# Substitutions in a minibinder against an NAD(P)H-dependent oxidoreductase

Target oxidoreductase: MKTNCLIVYFSHIGEAYVGGDIKMLNVGNTHAAAVMMQSLLQCDMERIEPKIPYPINYKQMIDVAKQELQTDARPQIKGHLSDIKNYDTIILGYPNWWGTMPMIVETYLESNDFTNKTILPFCTNEGSGMGSSEKDLCRLCESSEIKAGLPIIGGQVYQAMPQIKAWLKRNNLL

Starting minibinder, 71 residues: QRRFNVSPEGRALIERLLEKVRKKHGGIPAALRMELRQAEDPVEAALENAKVLFPDDPELIASIQRYLDSQ

Predicted starting complex, target first:
Amino acid sequence: MKTNCLIVYFSHIGEAYVGGDIKMLNVGNTHAAAVMMQSLLQCDMERIEPKIPYPINYKQMIDVAKQELQTDARPQIKGHLSDIKNYDTIILGYPNWWGTMPMIVETYLESNDFTNKTILPFCTNEGSGMGSSEKDLCRLCESSEIKAGLPIIGGQVYQAMPQIKAWLKRNNLL
Amino acid sequence: QRRFNVSPEGRALIERLLEKVRKKHGGIPAALRMELRQAEDPVEAALENAKVLFPDDPELIASIQRYLDSQ
């Protein structure tokens, strides 16, 4: 059975200082989970990139994220993403920032018409689960079916394949 | 060596914020935990976070503000 599915995700990218060298680490936990899901589904996948990058430094990044939440900001997305008209199901991935999805994900949600789409959210976190992000999705996408989300502990993302498979199977994506 | 000299009343207000966060989000965000741990005044940090996280709970905000004003 064929599924017109699109994976869309936001994943923070940061540099790490290792042994006197600076390395660009392109793999965030949300990105890793998205790639694992794509390997199972063989579907299209797109990354939400911020027009203005978040700081590489963790403390600075959480400060920017907090200010975005406080001001109900809609940070701009770099470039444009594909029209979702031809997809039935959107698998939406994000880290848990301050108890919900990052505000740039809300930019994406407000920039598209999700009428009659099914949204499957997954959220990387370090113990706080989905937070209030599922409630926020229901509010932002009233004409969509919001499925029960998959919380993924970020530090354990590479051990999450069984949970990912079970979640996709529960939602008839195999 | 770090010593946090938060009064029992101040600690109770921080715990009140944290309990509300747990109820809403199912856990304490790592960012919040770090901010409270590293703050010079954890109760002032709790006030700032209550305003951001629970702007619709003026009683919580006012309770923390009254404590700080009495210091």

The site on the target comprised a helical face running from Tyr58 to Gln70, loop residues Trp98 and Gly99, a patch around Tyr17 and Ile22, and a glycine-rich stretch from Glu126 to Ser132. The starting design, which served as the first lead, met the target with its first three helices and a connecting loop. All structures and binding outcomes described here came from computation, and none was measured.

## Alanine 31 to phenylalanine

Ala31, in binder helix 2, lay against target Ile62 and Trp98. With phenylalanine there, the mutant was a poorer predicted binder and could not be placed reliably on the target. The ring probably needed more room than these neighbours allowed.

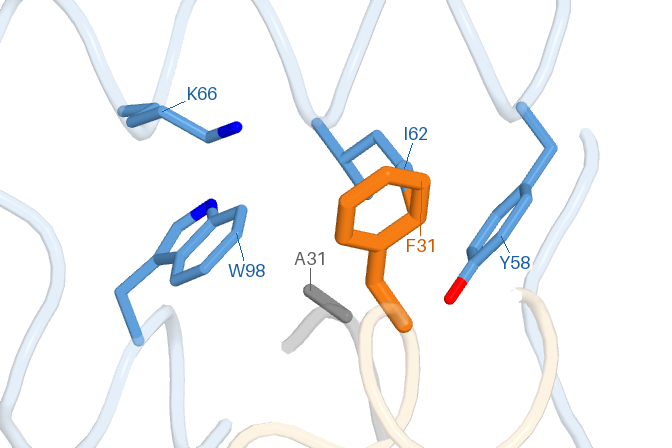
Alanine 31 to phenylalanine, with the old side chain gray, the new one orange, and target Tyr58, Ile62, Lys66 and Trp98 blue. Here and below, any dashes link polar atoms that lie close in one sampled model; the text counts only contacts that most of the models share.

## Glutamate 35 to serine

Glu35, also in helix 2, formed a salt bridge with target Lys66 and touched Trp98, while sitting near the like charge of Asp63. Computed binding went down with serine. The binding mode became uncertain, suggesting that the salt bridge and packing outweighed any repulsion from Asp63.

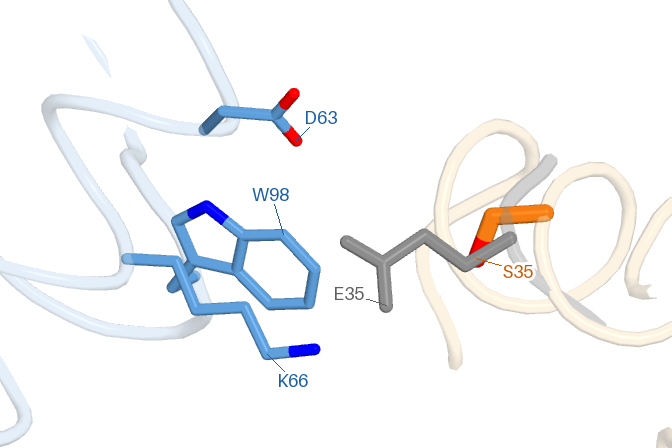
Glutamate 35 to serine, overlaid on the lead's pose beside target Asp63, Lys66 and Trp98.

## Glycine 27 to alanine

Gly27, in the binder loop after helix 1, only grazed target Ser128. Alanine was predicted to impair binding, and no dependable complex emerged. The contacts did not explain this, although the loop may need a backbone conformation that glycine adopts more easily.

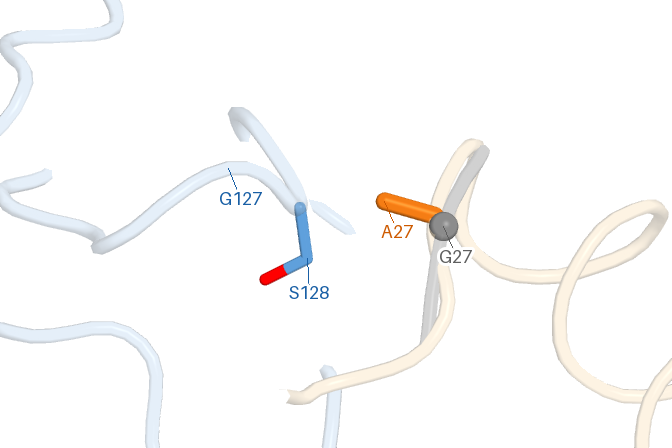
Glycine 27 to alanine, overlaid on the lead's pose near target Gly127 and Ser128.

## Methionine 34 to glutamate and glutamate 35 to lysine

In helix 2, Met34 rested on target Tyr58 and Glu35 paired with target Lys66. Predicted affinity was lower for the double mutant, whose placement was unresolved. Lost hydrophobic contact at 34 or repulsion between the new lysine and Lys66 could each have contributed.

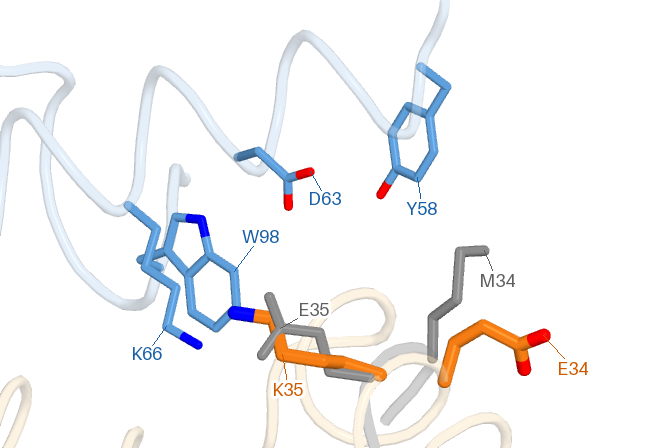
Methionine 34 to glutamate and glutamate 35 to lysine, overlaid on the lead's pose with target Tyr58, Asp63, Lys66 and Trp98.

## Alanine 31 to lysine

A long, charged side chain replaced the binder methyl group facing target Ile62 and Trp98. Computed binding went down, leaving no well-defined pose. As with phenylalanine, size was a likely problem, perhaps compounded by burial of a charge.

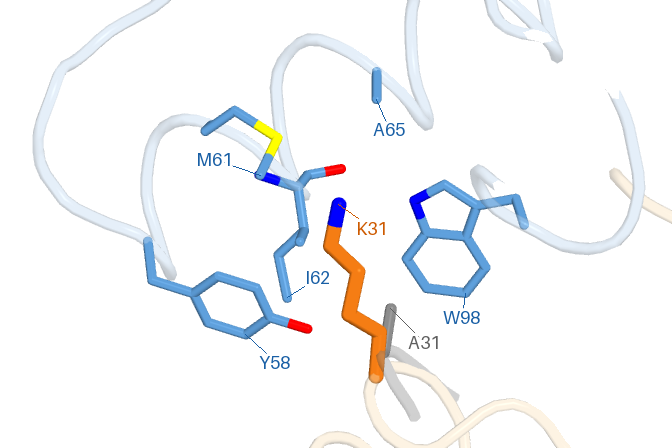
Alanine 31 to lysine, overlaid on the lead's pose among target Tyr58, Met61, Ile62, Ala65 and Trp98.

## Glutamate 35 to leucine

This substitution kept similar bulk beside target Trp98 but removed the binder's charge near target Lys66 and Asp63. The result was a poorer predicted binder with an uncertain orientation. Hydrophobic bulk apparently could not stand in for the salt bridge.

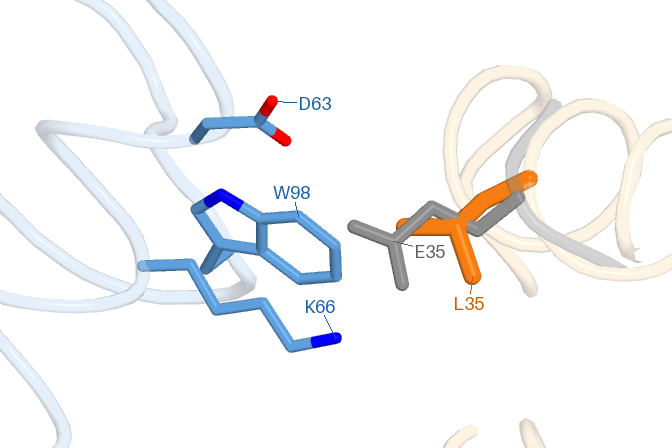
Glutamate 35 to leucine, overlaid on the lead's pose beside target Asp63, Lys66 and Trp98.

## Alanine 31 to tryptophan and glutamate 35 to tyrosine

Binder Ala31 and Glu35 both contacted target Trp98. Making both aromatic lowered predicted affinity, and the complex could not be modelled with confidence. Crowding at 31 and loss of the carboxylate at 35 were plausible but inseparable causes.

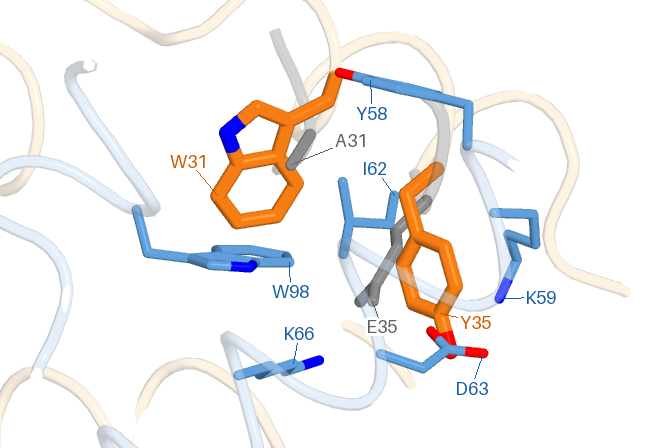
Alanine 31 to tryptophan and glutamate 35 to tyrosine, overlaid on the lead's pose near target Tyr58, Ile62, Lys66 and Trp98.

## Valine 52 to glutamate

Val52, in binder helix 3, leaned on target Lys66 and Gln70. Glutamate was predicted to impair binding. Although it could in principle pair with Lys66, no reliable pose appeared, and the position may favor nonpolar contact with the hydrocarbon portions of those side chains.

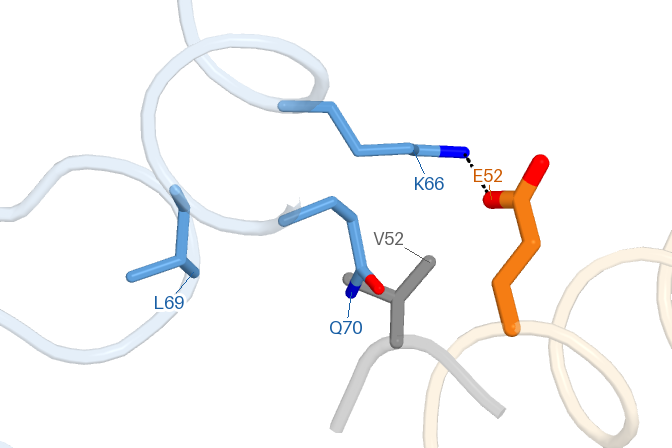
Valine 52 to glutamate, with target Lys66, Leu69 and Gln70.

## Leucine 32 to alanine

Leu32, in helix 2, lay against target Trp98. Shortening it to alanine gave a better predicted binder, which became the current lead. Ala32 still touched Trp98, while binder Pro29 gained contact with target Gly99 and binder Val52 with Trp98. Binder Asn49 lost its hydrogen bond to target Lys66. The smaller side chain probably let its neighbours settle around the Trp98 loop.

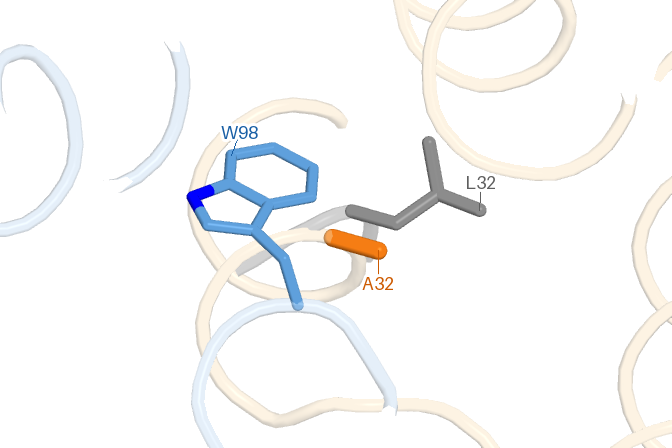
Leucine 32 to alanine, beside target Trp98.

## Alanine 31 to tryptophan

In the lead carrying Ala32, binder Ala31 still faced target Ile62 and Trp98. Computed binding went down sharply with tryptophan, and no credible pose remained. This isolated substitution strengthened the inference that position 31 had little spare room.

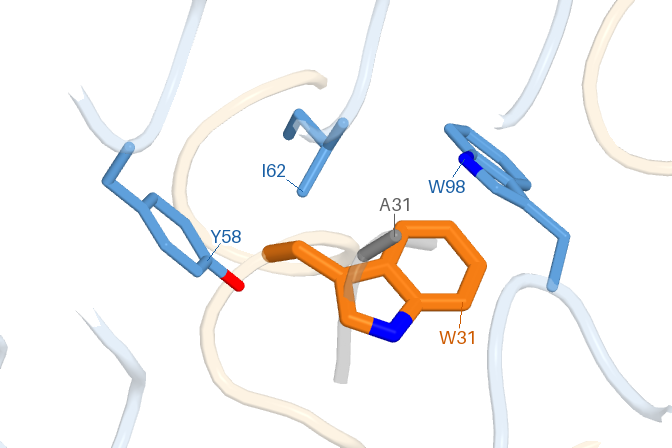
Alanine 31 to tryptophan, with target Tyr58, Ile62 and Trp98.

## Methionine 34 to phenylalanine and alanine 62 to glutamate

In the current lead, Met34 touched target Tyr17, Ile22 and Tyr58, whereas binder Ala62, in helix 4, had no consistent target contact. Predicted affinity was far higher, and both substitutions were carried forward.

Phe34 kept methionine's partners and also reached target Lys59 and Ile62. The backbone of binder Ala31 gained a hydrogen bond to Tyr58, while binder Ala32 eased away from target Trp98. Binder Glu62 made no lasting contact. A rigid ring filling this largely hydrophobic patch was the likelier explanation, but neither substitution was tested alone.

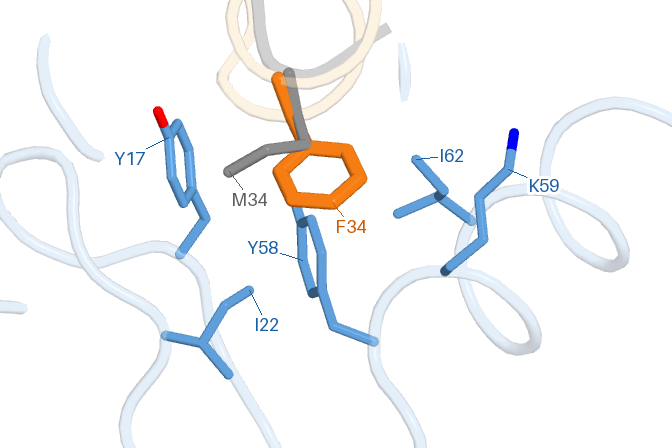
Methionine 34 to phenylalanine, among target Tyr17, Ile22, Tyr58, Lys59 and Ile62.

## Histidine 25 to tyrosine and isoleucine 28 to glutamine

His25, in binder helix 1, lay over target Gly99 and Gly131 and hydrogen-bonded to the Gly99 backbone. Binder loop residue Ile28 just brushed target Ser128. The double mutant was a far poorer predicted binder, with no settled placement. The tyrosine hydroxyl may have been hard to accommodate, or Ile28 may have supported the loop.

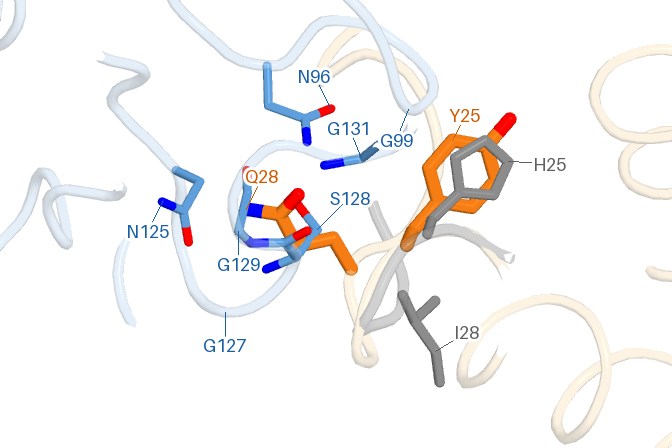
Histidine 25 to tyrosine and isoleucine 28 to glutamine, overlaid on the lead's pose near target Gly99, Ser128 and Gly131.

## Histidine 25 to phenylalanine

Here a nonpolar ring replaced the binder imidazole that hydrogen-bonded to target Gly99. Computed binding went up, and this mutant became the current lead. Phe25 covered target Gly99, Gly131 and Ser132, although binder Ala30 lost its packing and Arg37 its hydrogen bond with target Tyr17. Glycines leave the backbone exposed, and a flat ring against that surface was apparently worth more than histidine's hydrogen bond.

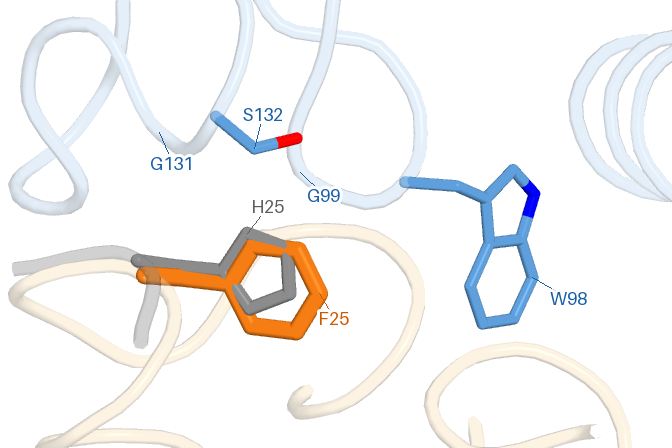
Histidine 25 to phenylalanine, with target Trp98, Gly99, Gly131 and Ser132.

## Phenylalanine 25 to asparagine and alanine 32 to phenylalanine

Binder Phe25 covered the glycine-rich surface, and Ala32 made only glancing contact with target Trp98. Together, the substitutions were predicted to impair binding severely. Asn25 retained only target Gly131, Phe32 scarcely reached Trp98, and binder Leu53 lost its Trp98 contact. New contacts from binder Ala30, Arg37 and Asn49 to target Tyr17, Gly20 and Trp98, respectively, evidently did not compensate. Reduced coverage at 25 and renewed bulk at 32 may both have mattered.

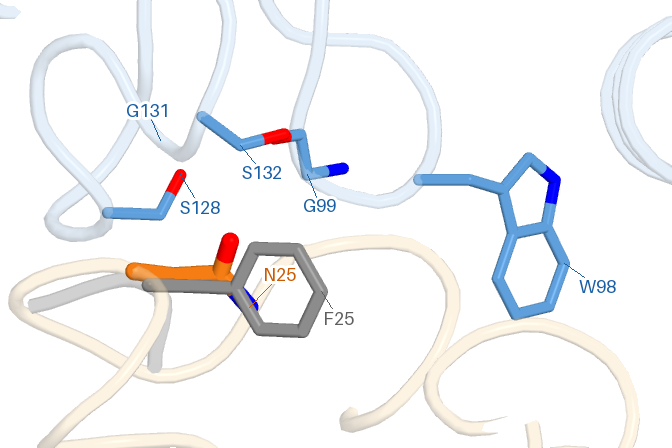
Phenylalanine 25 to asparagine, with target Trp98, Gly99, Ser128, Gly131 and Ser132.

## Phenylalanine 34 to tyrosine

Binder Phe34 nestled among target Tyr17, Ile22, Tyr58, Lys59 and Ile62. Predicted affinity was essentially unchanged with tyrosine, and the lead kept phenylalanine. Tyr34 had the same partners, suggesting that the ring mattered and the hydroxyl was merely tolerated.

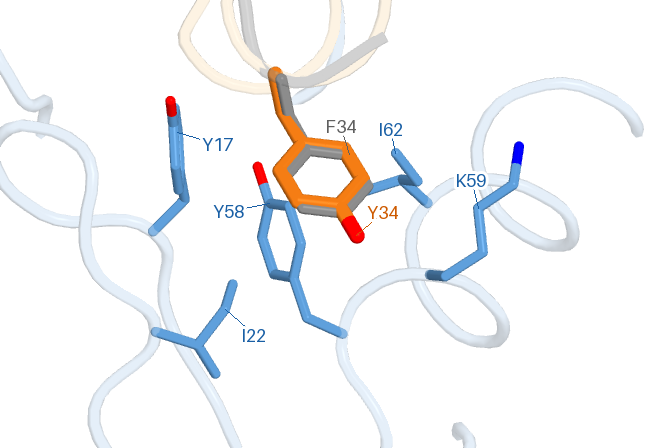
Phenylalanine 34 to tyrosine, among target Tyr17, Ile22, Tyr58, Lys59 and Ile62.

## Arginine 37 to alanine

Arg37, in helix 2 of the current lead, skimmed target Tyr17 and Gly20. Computed binding stayed about level with alanine, which was not adopted. Ala37 still grazed Tyr17, consistent with a peripheral position that contributed little.

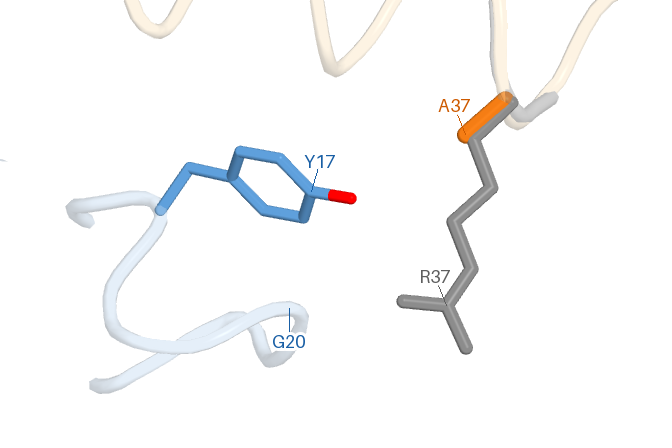
Arginine 37 to alanine, near target Tyr17 and Gly20.

## The final design and the target's preferences

The best design combined leucine 32 to alanine, methionine 34 to phenylalanine, alanine 62 to glutamate and histidine 25 to phenylalanine. It was a far better predicted binder than the start, with a confidently modelled interface.

Final sequence: QRRFNVSPEGRALIERLLEKVRKKFGGIPAAARFELRQAEDPVEAALENAKVLFPDDPELIESIQRYLDSQ

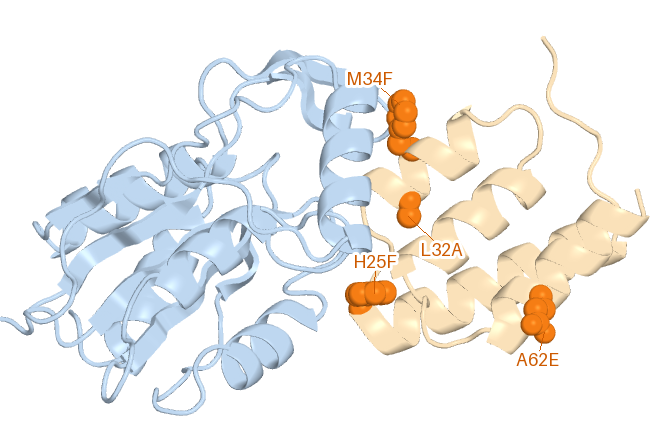
The final complex, with the target pale blue, the binder pale orange and the side chains that differ from the start as orange spheres.

The predictions favored aromatic rings at two binder positions: phenylalanine at 25, against target Gly99, Gly131 and Ser132, and phenylalanine or tyrosine at 34, between target Tyr17, Ile22 and the Tyr58 helix. Target Trp98 was best surrounded by binder Pro29, Ala31, Glu35, Val52 and Leu53, with a small residue at 32. Glutamate was preferred at 35, where it formed salt bridges with target Lys59 and Lys66 in the final model, whereas the arginine at 37 appeared dispensable. The predictions argued against bulk at 31 or 32, removal of the negative charge at 35, glutamate at 52 and even alanine in place of Gly27.